The target is an ACT domain-containing protein from a Gemmatimonadota bacterium.

Target sequence: MEQHFSIKVLSGIYSILKVKDSPGLPEIVNRTRNGFFSLMRLAGEWTIICENGEMSDDSLVVDSSHGWRVFFIDEPLTFDMIGVIYRITEILKDAGISVMAISTFTTDAFLVREDDLQPSLRALQARGFSVPDLS

Starting minibinder sequence: GFRIVGVEIESQTRLDDGSLVVVLTAYFDLEDPSPELEPGMGNLTMDIEFPADRELTDDEKKEIFEAEAERVLERLLEAS

The two are predicted to dock like this:
């Protein structure tokens, strides 16, 4: 009948790093290898989304953005996830919240600024999503 | 450890010399993931260039990419 979409929030704080391809790259990746991370190599340059990077003094990091939180839809594959994903980005953009979506095999992960996490959850809850209590 | 669970083609661009640049993503599971993760949340996206004189199916492109993605993930996730 009517479906409830649940939001799950990862506990860590995430960074977006631009990194030169070098022998030192595995050490950066291994800091969070049991957590969520996204790896992109285009034209010989790496973009990495990972937990922990805020304290980076690594000379391999060309550029960085810190203070991101990650959430996703915690639902089985049997739901229509495409329509819901677009609705999430629309809801947050209508609320004036910057959001980045990253594809995963079963769902999209969404990144928002740390200060935007609670407003994001409130906006989603107002539109019928079940959200965790983070207070 | 890791296991690739899916591969998708993101885009294809024909260059001036006739070669084809294909961007693909491998989705993977970690051997010992954080309990907060869902299956297939690991991802690796890379570009690969195919020579102008090769006519490959999408499945063949994915197979070539998957082999390279395996090597890259072994380098990045299993180095000490």
């Amino acid at each position: 009948m009517e479906q409830h979409f649940s939001i799950k929030v990862l506990s860590g704080i995430y960074s977006i790093l631009k990194v030169k391809d070098s022998p030192g790259l595995p050490e950066i990746v291994n800091r969070t290898r049991n957590g969520f991370f996204s790896l992109m190599r285009l034209a010989g340059e790496w973009t990495i989304i990972c937990e922990n990077g805020e304290m980076s003094d690594d000379s391999l990091v060309v550029d960085s953005s810190h203070g991101w939180r990650v959430f996703f839809i915690d639902e089985p594959l049997t739901f229509d996830m495409i329509g819901v994903i677009y609705r999430i980005t629309e809801i947050l953009k209508d609320a004036g919240i910057s959001v980045m979506a990253i594809s995963t095999f079963t769902t999209d992960a969404f990144l928002v600024r740390e200060d935007d996490l609670q407003p994001s959850l409130r906006a989603l809850q107002a539109r019928g999503f079940s959200v965790p209590d983070l207070s | 450890g890791f296991r690739i669970v899916g591969v998708e083609i993101e885009s294809q661009t024909r260059l001036d010399d006739g070669s084809l640049v294909v961007v693909l993503t491998a989705y993977f599971d970690l051997e010992d993931p954080s309990p907060e993760l869902e299956p297939g949340m690991g991802n690796l996206t890379m570009d690969i260039e195919f020579p102008a004189d090769r006519e490959l199916t999408d499945d063949e492109k994915k197979e070539i990419f998957e082999a390279e993605a395996e090597r890259v993930l072994e380098r990045l996730l299993e180095a000490s």

Every structure and binding outcome here is a computed prediction, and none has been measured.

In step 1, Ser34 to Asn, Thr45 to Asp, Glu68 to Arg and Leu73 to Asn in the binder are predicted to weaken binding greatly. The variant has no reliable docked arrangement, so only the old contacts offer clues. Thr45, in the binder's third strand, pairs its backbone with target Leu39 and Arg41, and helical Glu68 forms a salt bridge with that arginine. Aspartate suits strands poorly, and the charge reversal could turn attraction into repulsion. The starting design remains the current lead.

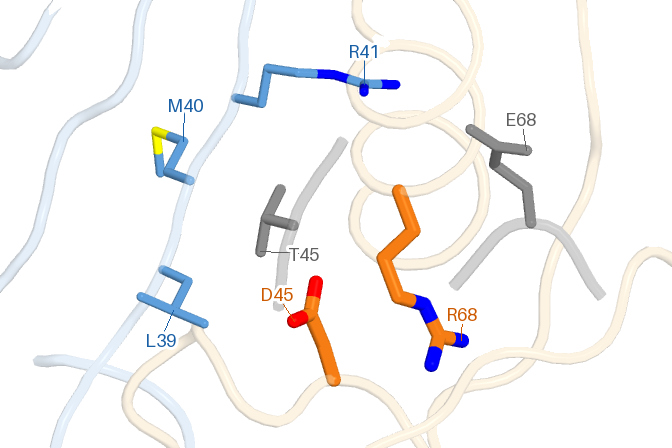
Thr45 to Asp and Glu68 to Arg, overlaid on the earlier pose near target Leu39, Met40 and Arg41, with old side chains gray, new ones orange and target residues blue. Dashes in these pictures mark polar contacts in a single prediction; the text goes by what most predictions agree on, which may be fewer bonds.

Step 2 combines Tyr27 to Phe, Ser34 to Ala, Arg75 to Tyr and Ala79 to Gly, and probably makes no real difference to predicted affinity. In the second strand, Phe27 keeps the packing against target Thr104 and Phe105 and adds Ser103. On the helix, Tyr75 trades a salt bridge with target Asp21 for packing on Pro26, while Gly79 lets go of that proline. Gains and losses may cancel, and nothing is kept.

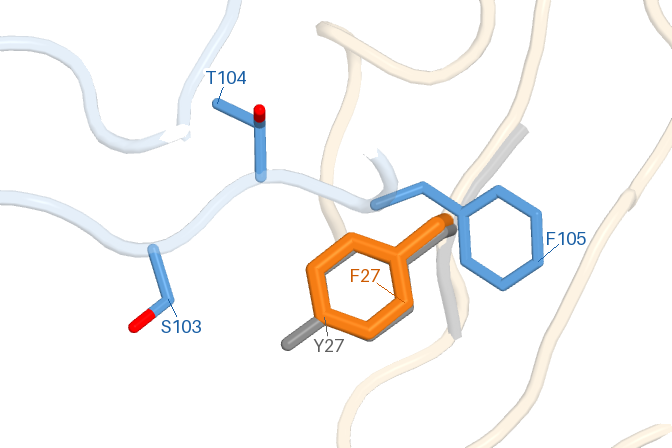
Tyr27 to Phe beside target Ser103, Thr104 and Phe105.

Step 3, with Ser34 to Thr, Glu36 to Asp, Leu37 to Ala and Leu44 to Tyr, yields a binder expected to grip far less firmly than the current lead. Tyr44 retains the strand's packing on target Leu39 and Trp46, but the mutated loop positions all disengage. Asp36 loses the hydrogen bonds to target Lys8 and Ser11, and Ala37 leaves Leu10, Gly35 and Phe36. Shorter side chains probably cannot span the gap.

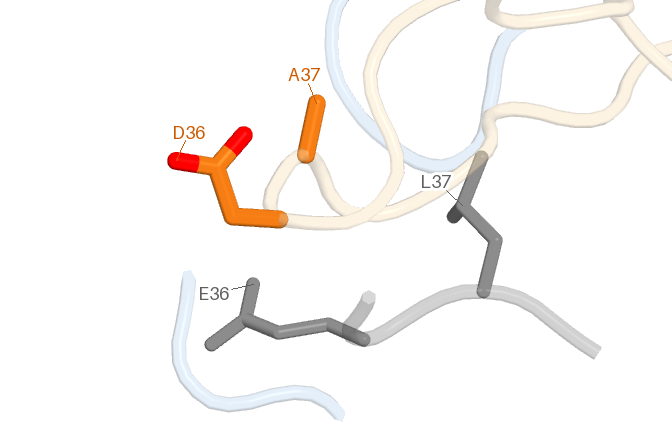
Glu36 to Asp and Leu37 to Ala, with the old binder overlaid on the new pose and no target residue near enough to draw.

The step 4 variant, carrying Pro33 to Asp, Pro35 to Ser, Gly42 to Arg and Arg75 to Tyr, is modelled as a stronger binder than the current lead. Where loop residue Gly42 only grazed target Phe37, arginine lies against the ring and hydrogen-bonds to the backbone of Gly35. Asp33 and Ser35 contribute little contact, and Tyr75 again exchanges target Asp21 for Pro26. That exchange brought no net gain in step 2, making Arg42 or the loop's release from its prolines the likelier cause. All four mutations are carried forward.

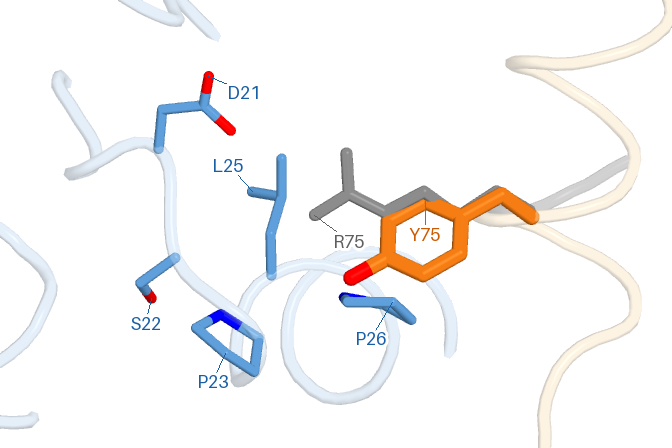
Arg75 to Tyr near target Asp21, Ser22, Pro23, Leu25 and Pro26.

With Met41 to Trp, Thr45 to Val, Tyr75 to Asn and Leu76 to Tyr in place, the step 5 binder is predicted to bind worse. Trp41 and Val45 preserve their predecessors' contacts, and the clearer losses lie along the helix. Asn75 leaves target Pro26, while Tyr76 keeps Leu25 and Trp46 but gives up Pro26, Val29 and a backbone hydrogen bond to Asn30. A rigid, polar-tipped ring may fit this hydrophobic patch less well than leucine.

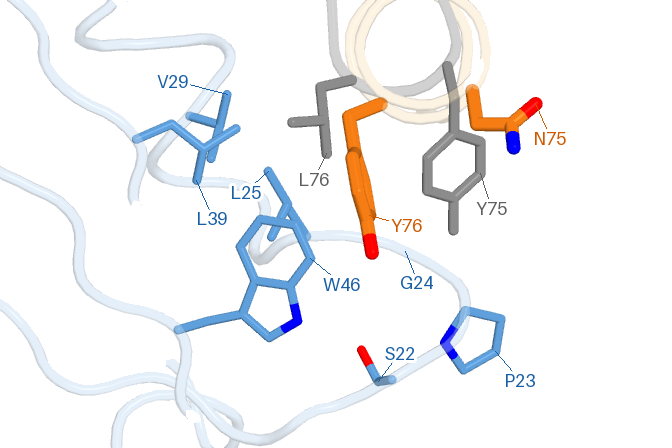
Leu76 to Tyr and Tyr75 to Asn near target Leu25, Val29 and Trp46.

Step 6 introduces Tyr27 to Phe, Arg71 to Glu and Ser80 to Asn, with essentially no predicted change from the current lead. Binder positions 71 and 80 have no lasting contact before or after. Phe27 again rests on target Ser103, Thr104 and Phe105, suggesting that the tyrosine hydroxyl is dispensable. The lead stays as it is.

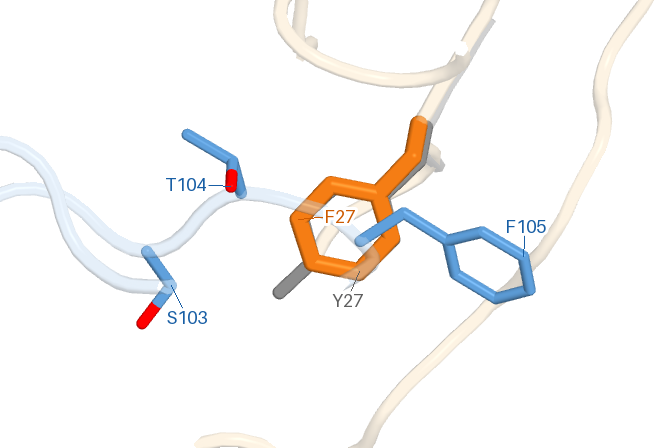
Tyr27 to Phe against target Ser103, Thr104 and Phe105.

In step 7, Gly6 to Glu, Glu36 to Ala, Met41 to Ile and Met46 to Asn are computed to weaken binding sharply. No convincing complex emerges, so the cause is uncertain. In the current lead, loop residue Met41 nestles among target Phe36, Phe72 and Thr104, a site that branched isoleucine may fill poorly. Asn46 also shortens the side chain lying along target Arg41, and Glu6 brings charge close to target Phe105.

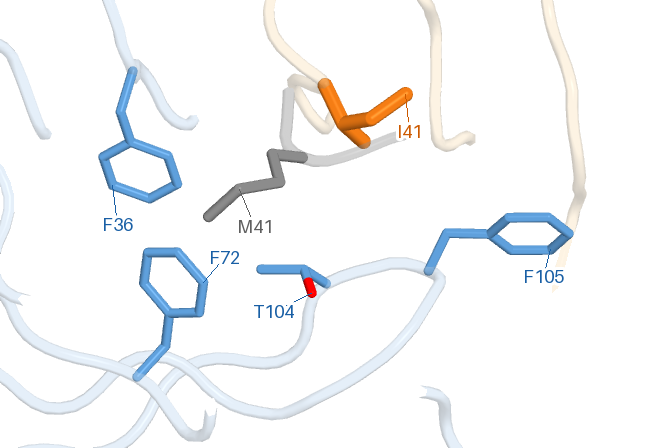
Met41 to Ile, overlaid on the earlier pose near target Phe36, Phe72, Thr104 and Phe105.

Step 8 tests Leu37 to Phe, Arg42 to Gln and Leu76 to Gly, and the likely result is a large loss in predicted affinity. Phe37 keeps the loop on target Leu10, Gly35 and Phe36, and Gln42 preserves the hydrogen bond to Gly35. Gly76, however, merely brushes target Leu25, abandoning Pro26, Val29 and Trp46. Removing a hydrophobic anchor while destabilizing the helix with glycine is the most plausible explanation.

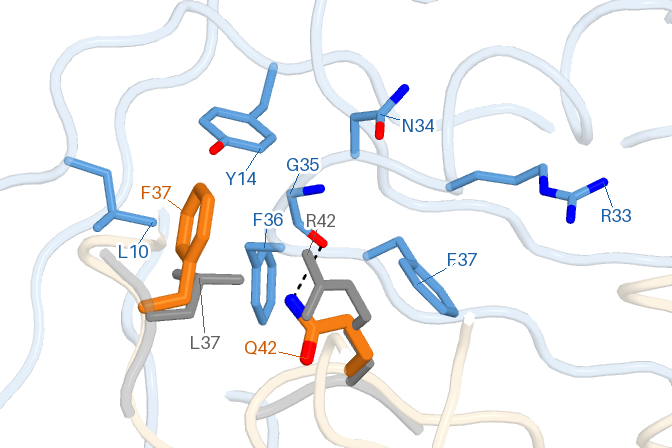
Leu37 to Phe and Arg42 to Gln near target Leu10, Gly35, Phe36 and Phe37.

Val23 to Phe, Tyr27 to Leu and Ala79 to Phe give step 9 a binder modelled to hold less firmly than the current lead. Phe23 still meets target Leu42, and Phe79 settles against Pro26. Leu27 loses target Thr104 and Phe105, which both aromatic side chains reach, so a ring seems preferable here. Binder Asp47 also loses its backbone pairing with target Arg41.

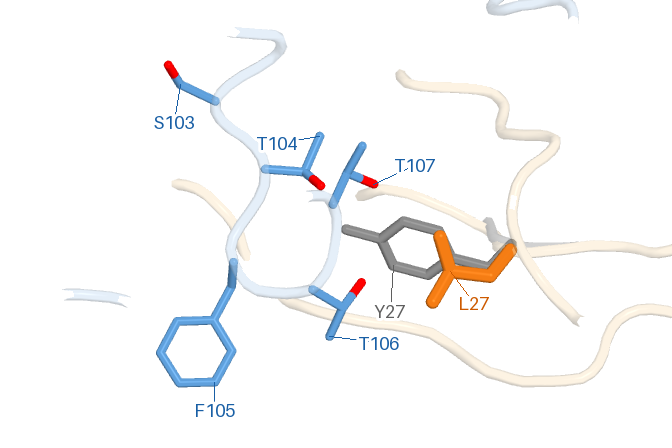
Tyr27 to Leu near target Ser103 through Thr107.

Set against the current lead, the step 10 variant with Arg42 to Glu, Thr45 to Asn and Asp47 to Glu is a much weaker predicted binder. Glu42 stays on target Phe37 but, lacking a side-chain donor, cannot hydrogen-bond to the backbone of Gly35. Asn45 maintains the strand pairing, whereas Glu47 loses the backbone hydrogen bonds to target Arg41 and Ala43. The paired strand appears to loosen at both ends.

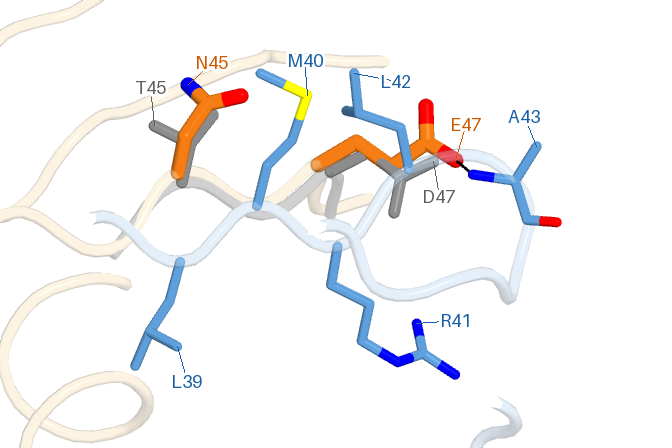
Thr45 to Asn and Asp47 to Glu along target Leu39 through Ala43.

With Glu36 to Val, Glu38 to Lys and Val72 to Ala, the step 11 binder is expected to bind about as well as the current lead. In the loop, Val36 leans on target Lys8, and Lys38 meets Phe72 while removing a negative charge near Asp74. On the helix, the smaller Ala72 withdraws from target Trp46. That loss may offset the loop's gains, and the mutations are not adopted.

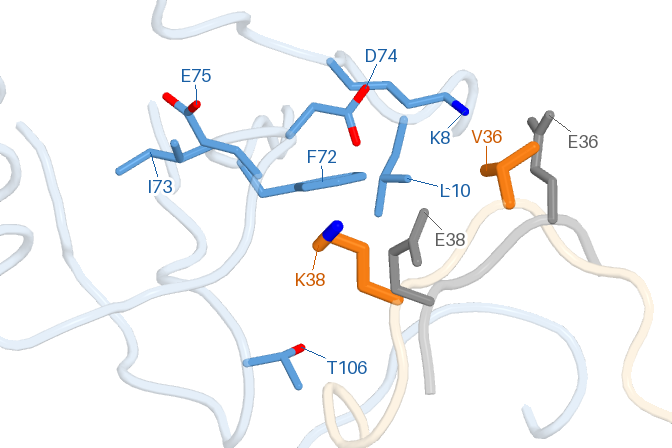
Glu38 to Lys and Glu36 to Val near target Lys8, Phe72 and Asp74.

Step 12 brings Tyr27 to Phe, Pro39 to Ser, Arg54 to Gln and Ile64 to Val, and the prediction is about level with the current lead. Phe27 repeats its packing on target Ser103, Thr104 and Phe105. Ser39, like the proline, only skims target Phe105 and Thr106, and binder positions 54 and 64 make no persistent contact. The interface scarcely changes, and the lead is retained.

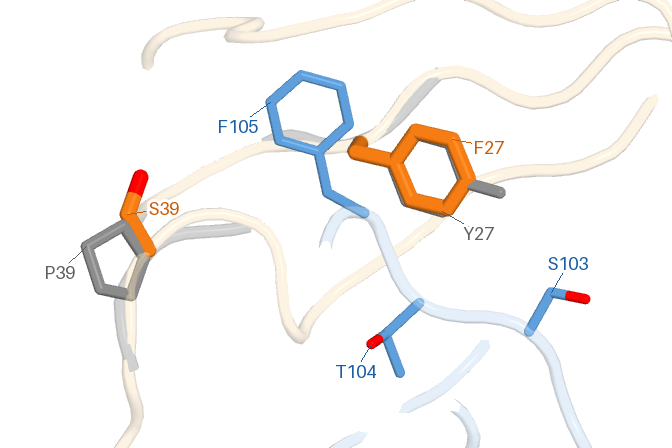
Tyr27 to Phe and Pro39 to Ser near target Ser103, Thr104 and Phe105.

In step 13, Met41 to Trp, Leu76 to Phe and Leu77 to Gln are predicted to weaken binding severely. Both new rings keep the old contacts and add more, with Trp41 reaching target Leu10, Thr107 and Ala109, and Phe76 reaching Leu39. Gln77 loses a backbone hydrogen bond to target Arg33. These contacts hardly explain so large a drop, though crowding by the rings or poorer packing of the helix might.

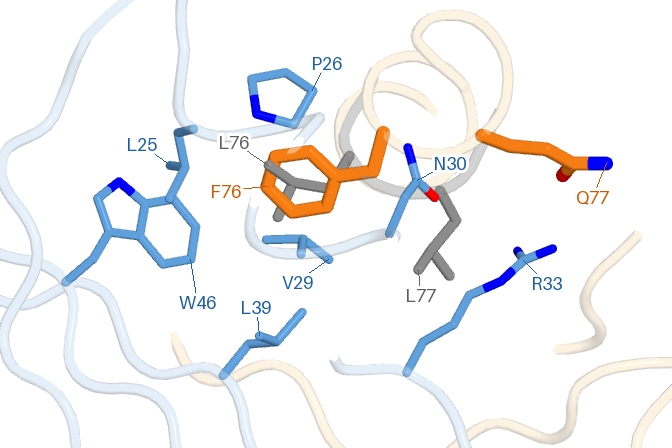
Leu76 to Phe and Leu77 to Gln near target Leu25, Val29, Arg33 and Trp46.

For step 14, which combines Tyr27 to Leu, Thr45 to Tyr, Leu76 to Asn and Leu77 to Ile, the computed outcome is a steep loss in affinity. The binder finds no dependable placement. The mutations remove the ring beside target Phe105, add bulk beside Met40 and put a polar amide where leucine met Leu25, Val29 and Trp46. Any of these could contribute.

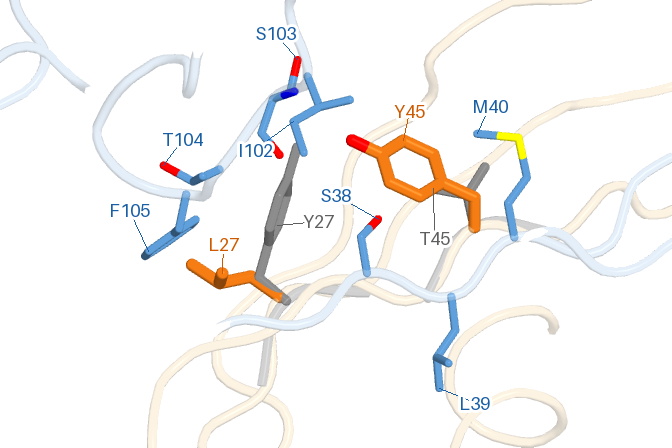
Thr45 to Tyr and Tyr27 to Leu, overlaid on the earlier pose near target Met40, Thr104 and Phe105.

Step 15, with Glu8 to Arg, Glu38 to Pro and Ser80 to Asn, produces a binder predicted to grip more firmly than the current lead. Arg8 extends from the first strand to hydrogen-bond with target Ser103, where glutamate had no stable partner. Pro38 removes the like charge near target Asp74 and rests on Phe72, and neighbouring Pro39 gains a backbone hydrogen bond to target Thr106. Asn80 stays uninvolved. Since Lys38 made similar changes without a net gain in step 11, loop stiffening or Arg8 may matter too. All three mutations join the lead.

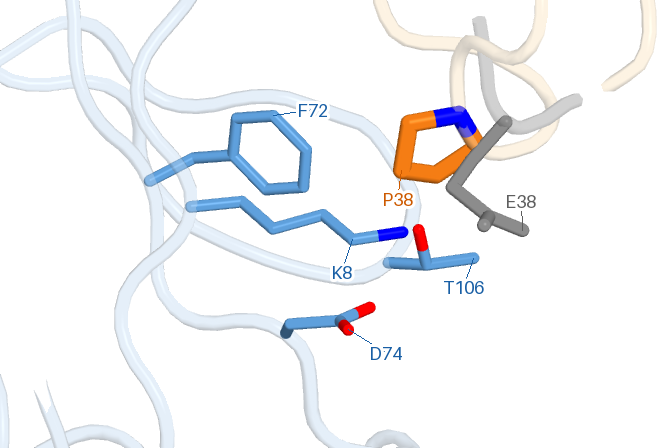
Glu38 to Pro near target Lys8, Phe72, Asp74 and Thr106.

The step 16 variant, bearing Leu37 to Pro, Met46 to Phe and Tyr75 to Glu, is modelled as a weaker binder than this lead. Pro37 keeps target Phe36 but loses Leu10, Phe46 pulls away from target Arg41, and Glu75 only grazes Pro26. Binder Asp47 also loses its hydrogen bonds to target Arg41 and Ala43. Several modest losses probably accumulate.

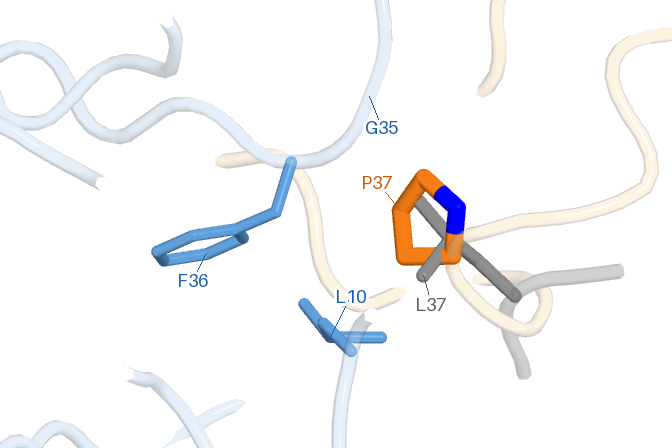
Leu37 to Pro beside target Leu10, Gly35 and Phe36.

With Pro39 to Asn, Met41 to Arg and Asp47 to Glu in place, the step 17 binder is expected to bind worse. Arg41 hydrogen-bonds to target Thr104 but loses Phe36, bringing charge into a largely nonpolar site. The binder's loop also loses backbone hydrogen bonds from positions 39 and 40 to target Thr106 and Phe105. Glu47 again fails to pair with target Arg41. The new polar contact apparently cannot repay these losses.

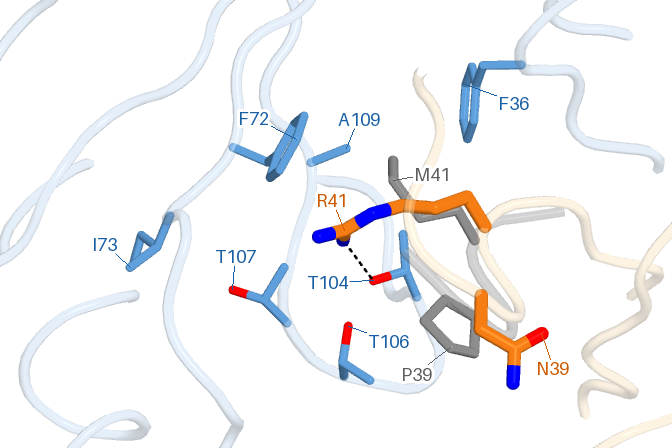
Met41 to Arg and Pro39 to Asn near target Phe36, Phe72, Thr104 and Thr106.

Step 18 makes Arg3 to Glu, Pro38 to Arg and Tyr75 to Arg, with no appreciable predicted change from the current lead. Glu3 remains out of contact. Arg38 keeps target Phe72 and forms a salt bridge with Asp74, while Arg75 trades target Pro26 for its original salt bridge with Asp21. Binder Arg8 loses its hydrogen bond to target Ser103. Exposed salt bridges often gain little over solvation, which may explain the tie, and the lead stands.

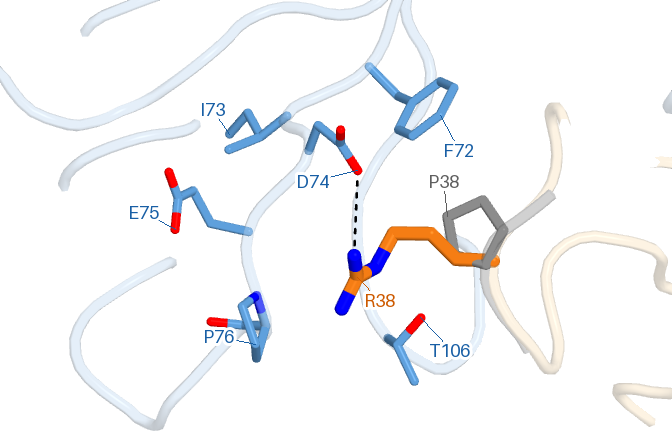
Pro38 to Arg near target Phe72, Asp74, Glu75 and Pro76.

In step 19, Gly6 to Met, Tyr27 to Ile and Met46 to Asp are computed to weaken binding greatly. Met6 gains packing on target Phe105, and Ile27 keeps that residue but loses Thr104. Asp46 forms a salt bridge with target Arg41, yet adjacent Asp47 loses its backbone pairing with the same arginine. Disturbed strand pairing and the missing ring plausibly outweigh the added contacts.

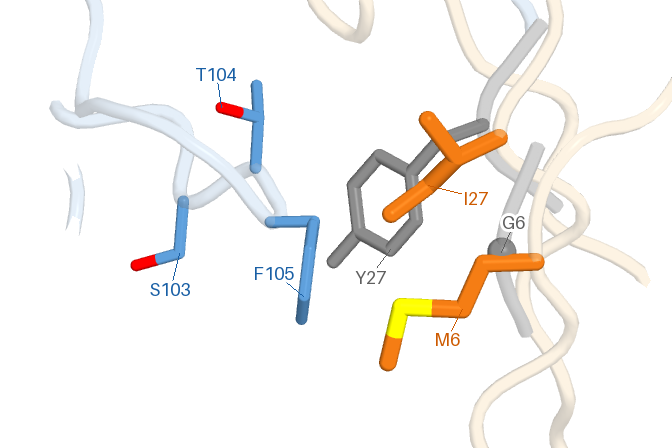
Tyr27 to Ile and Gly6 to Met near target Ser103, Thr104 and Phe105.

The best design overall is the step 15 variant, which has a confidently modelled interface and is predicted to bind better than the start. It carries Glu8 to Arg, Pro33 to Asp, Pro35 to Ser, Glu38 to Pro, Gly42 to Arg, Arg75 to Tyr and Ser80 to Asn.

Final sequence: GFRIVGVRIESQTRLDDGSLVVVLTAYFDLEDDSSELPPGMRNLTMDIEFPADRELTDDEKKEIFEAEAERVLEYLLEAN

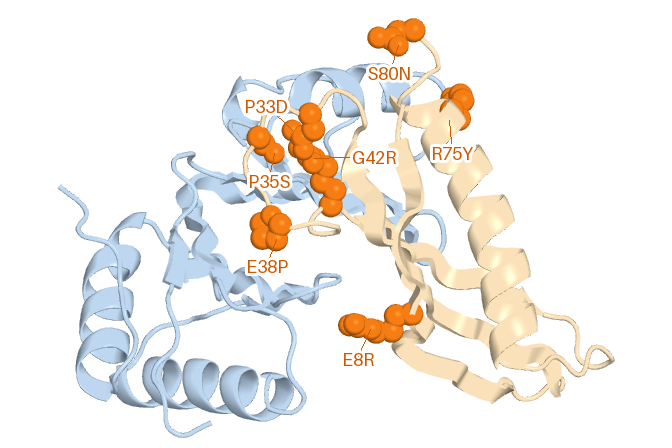
The whole final complex, with the target pale blue, the binder pale orange and side chains that differ from the start as orange spheres.

Because mutations always came in groups, preferences at single positions are inferences. The predictions favor a binder whose Asn43 to Asp47 strand pairs with target Leu39 through Arg41, keeping Thr45, Met46 and the short Asp47. Around it they favor flexible, nonpolar Met41 against target Phe36 and Phe72, Leu37 against Leu10 and Phe36, and Leu76 against Leu25, Pro26, Val29 and Trp46, with Leu77 retained beside it. Binder position 27 is best served by tyrosine or phenylalanine against target Thr104 and Phe105.

At the margins, the predictions favor Arg42 donating a hydrogen bond to target Gly35, and Arg8 near target Ser103 together with a nonacidic residue, such as proline, at binder position 38 near target Asp74. Position 75 accommodates tyrosine or arginine. They disfavor aliphatic replacements at 27, rings or charge at 41, and larger, smaller or polar residues at 76, as well as extra contacts gained at the expense of backbone pairing.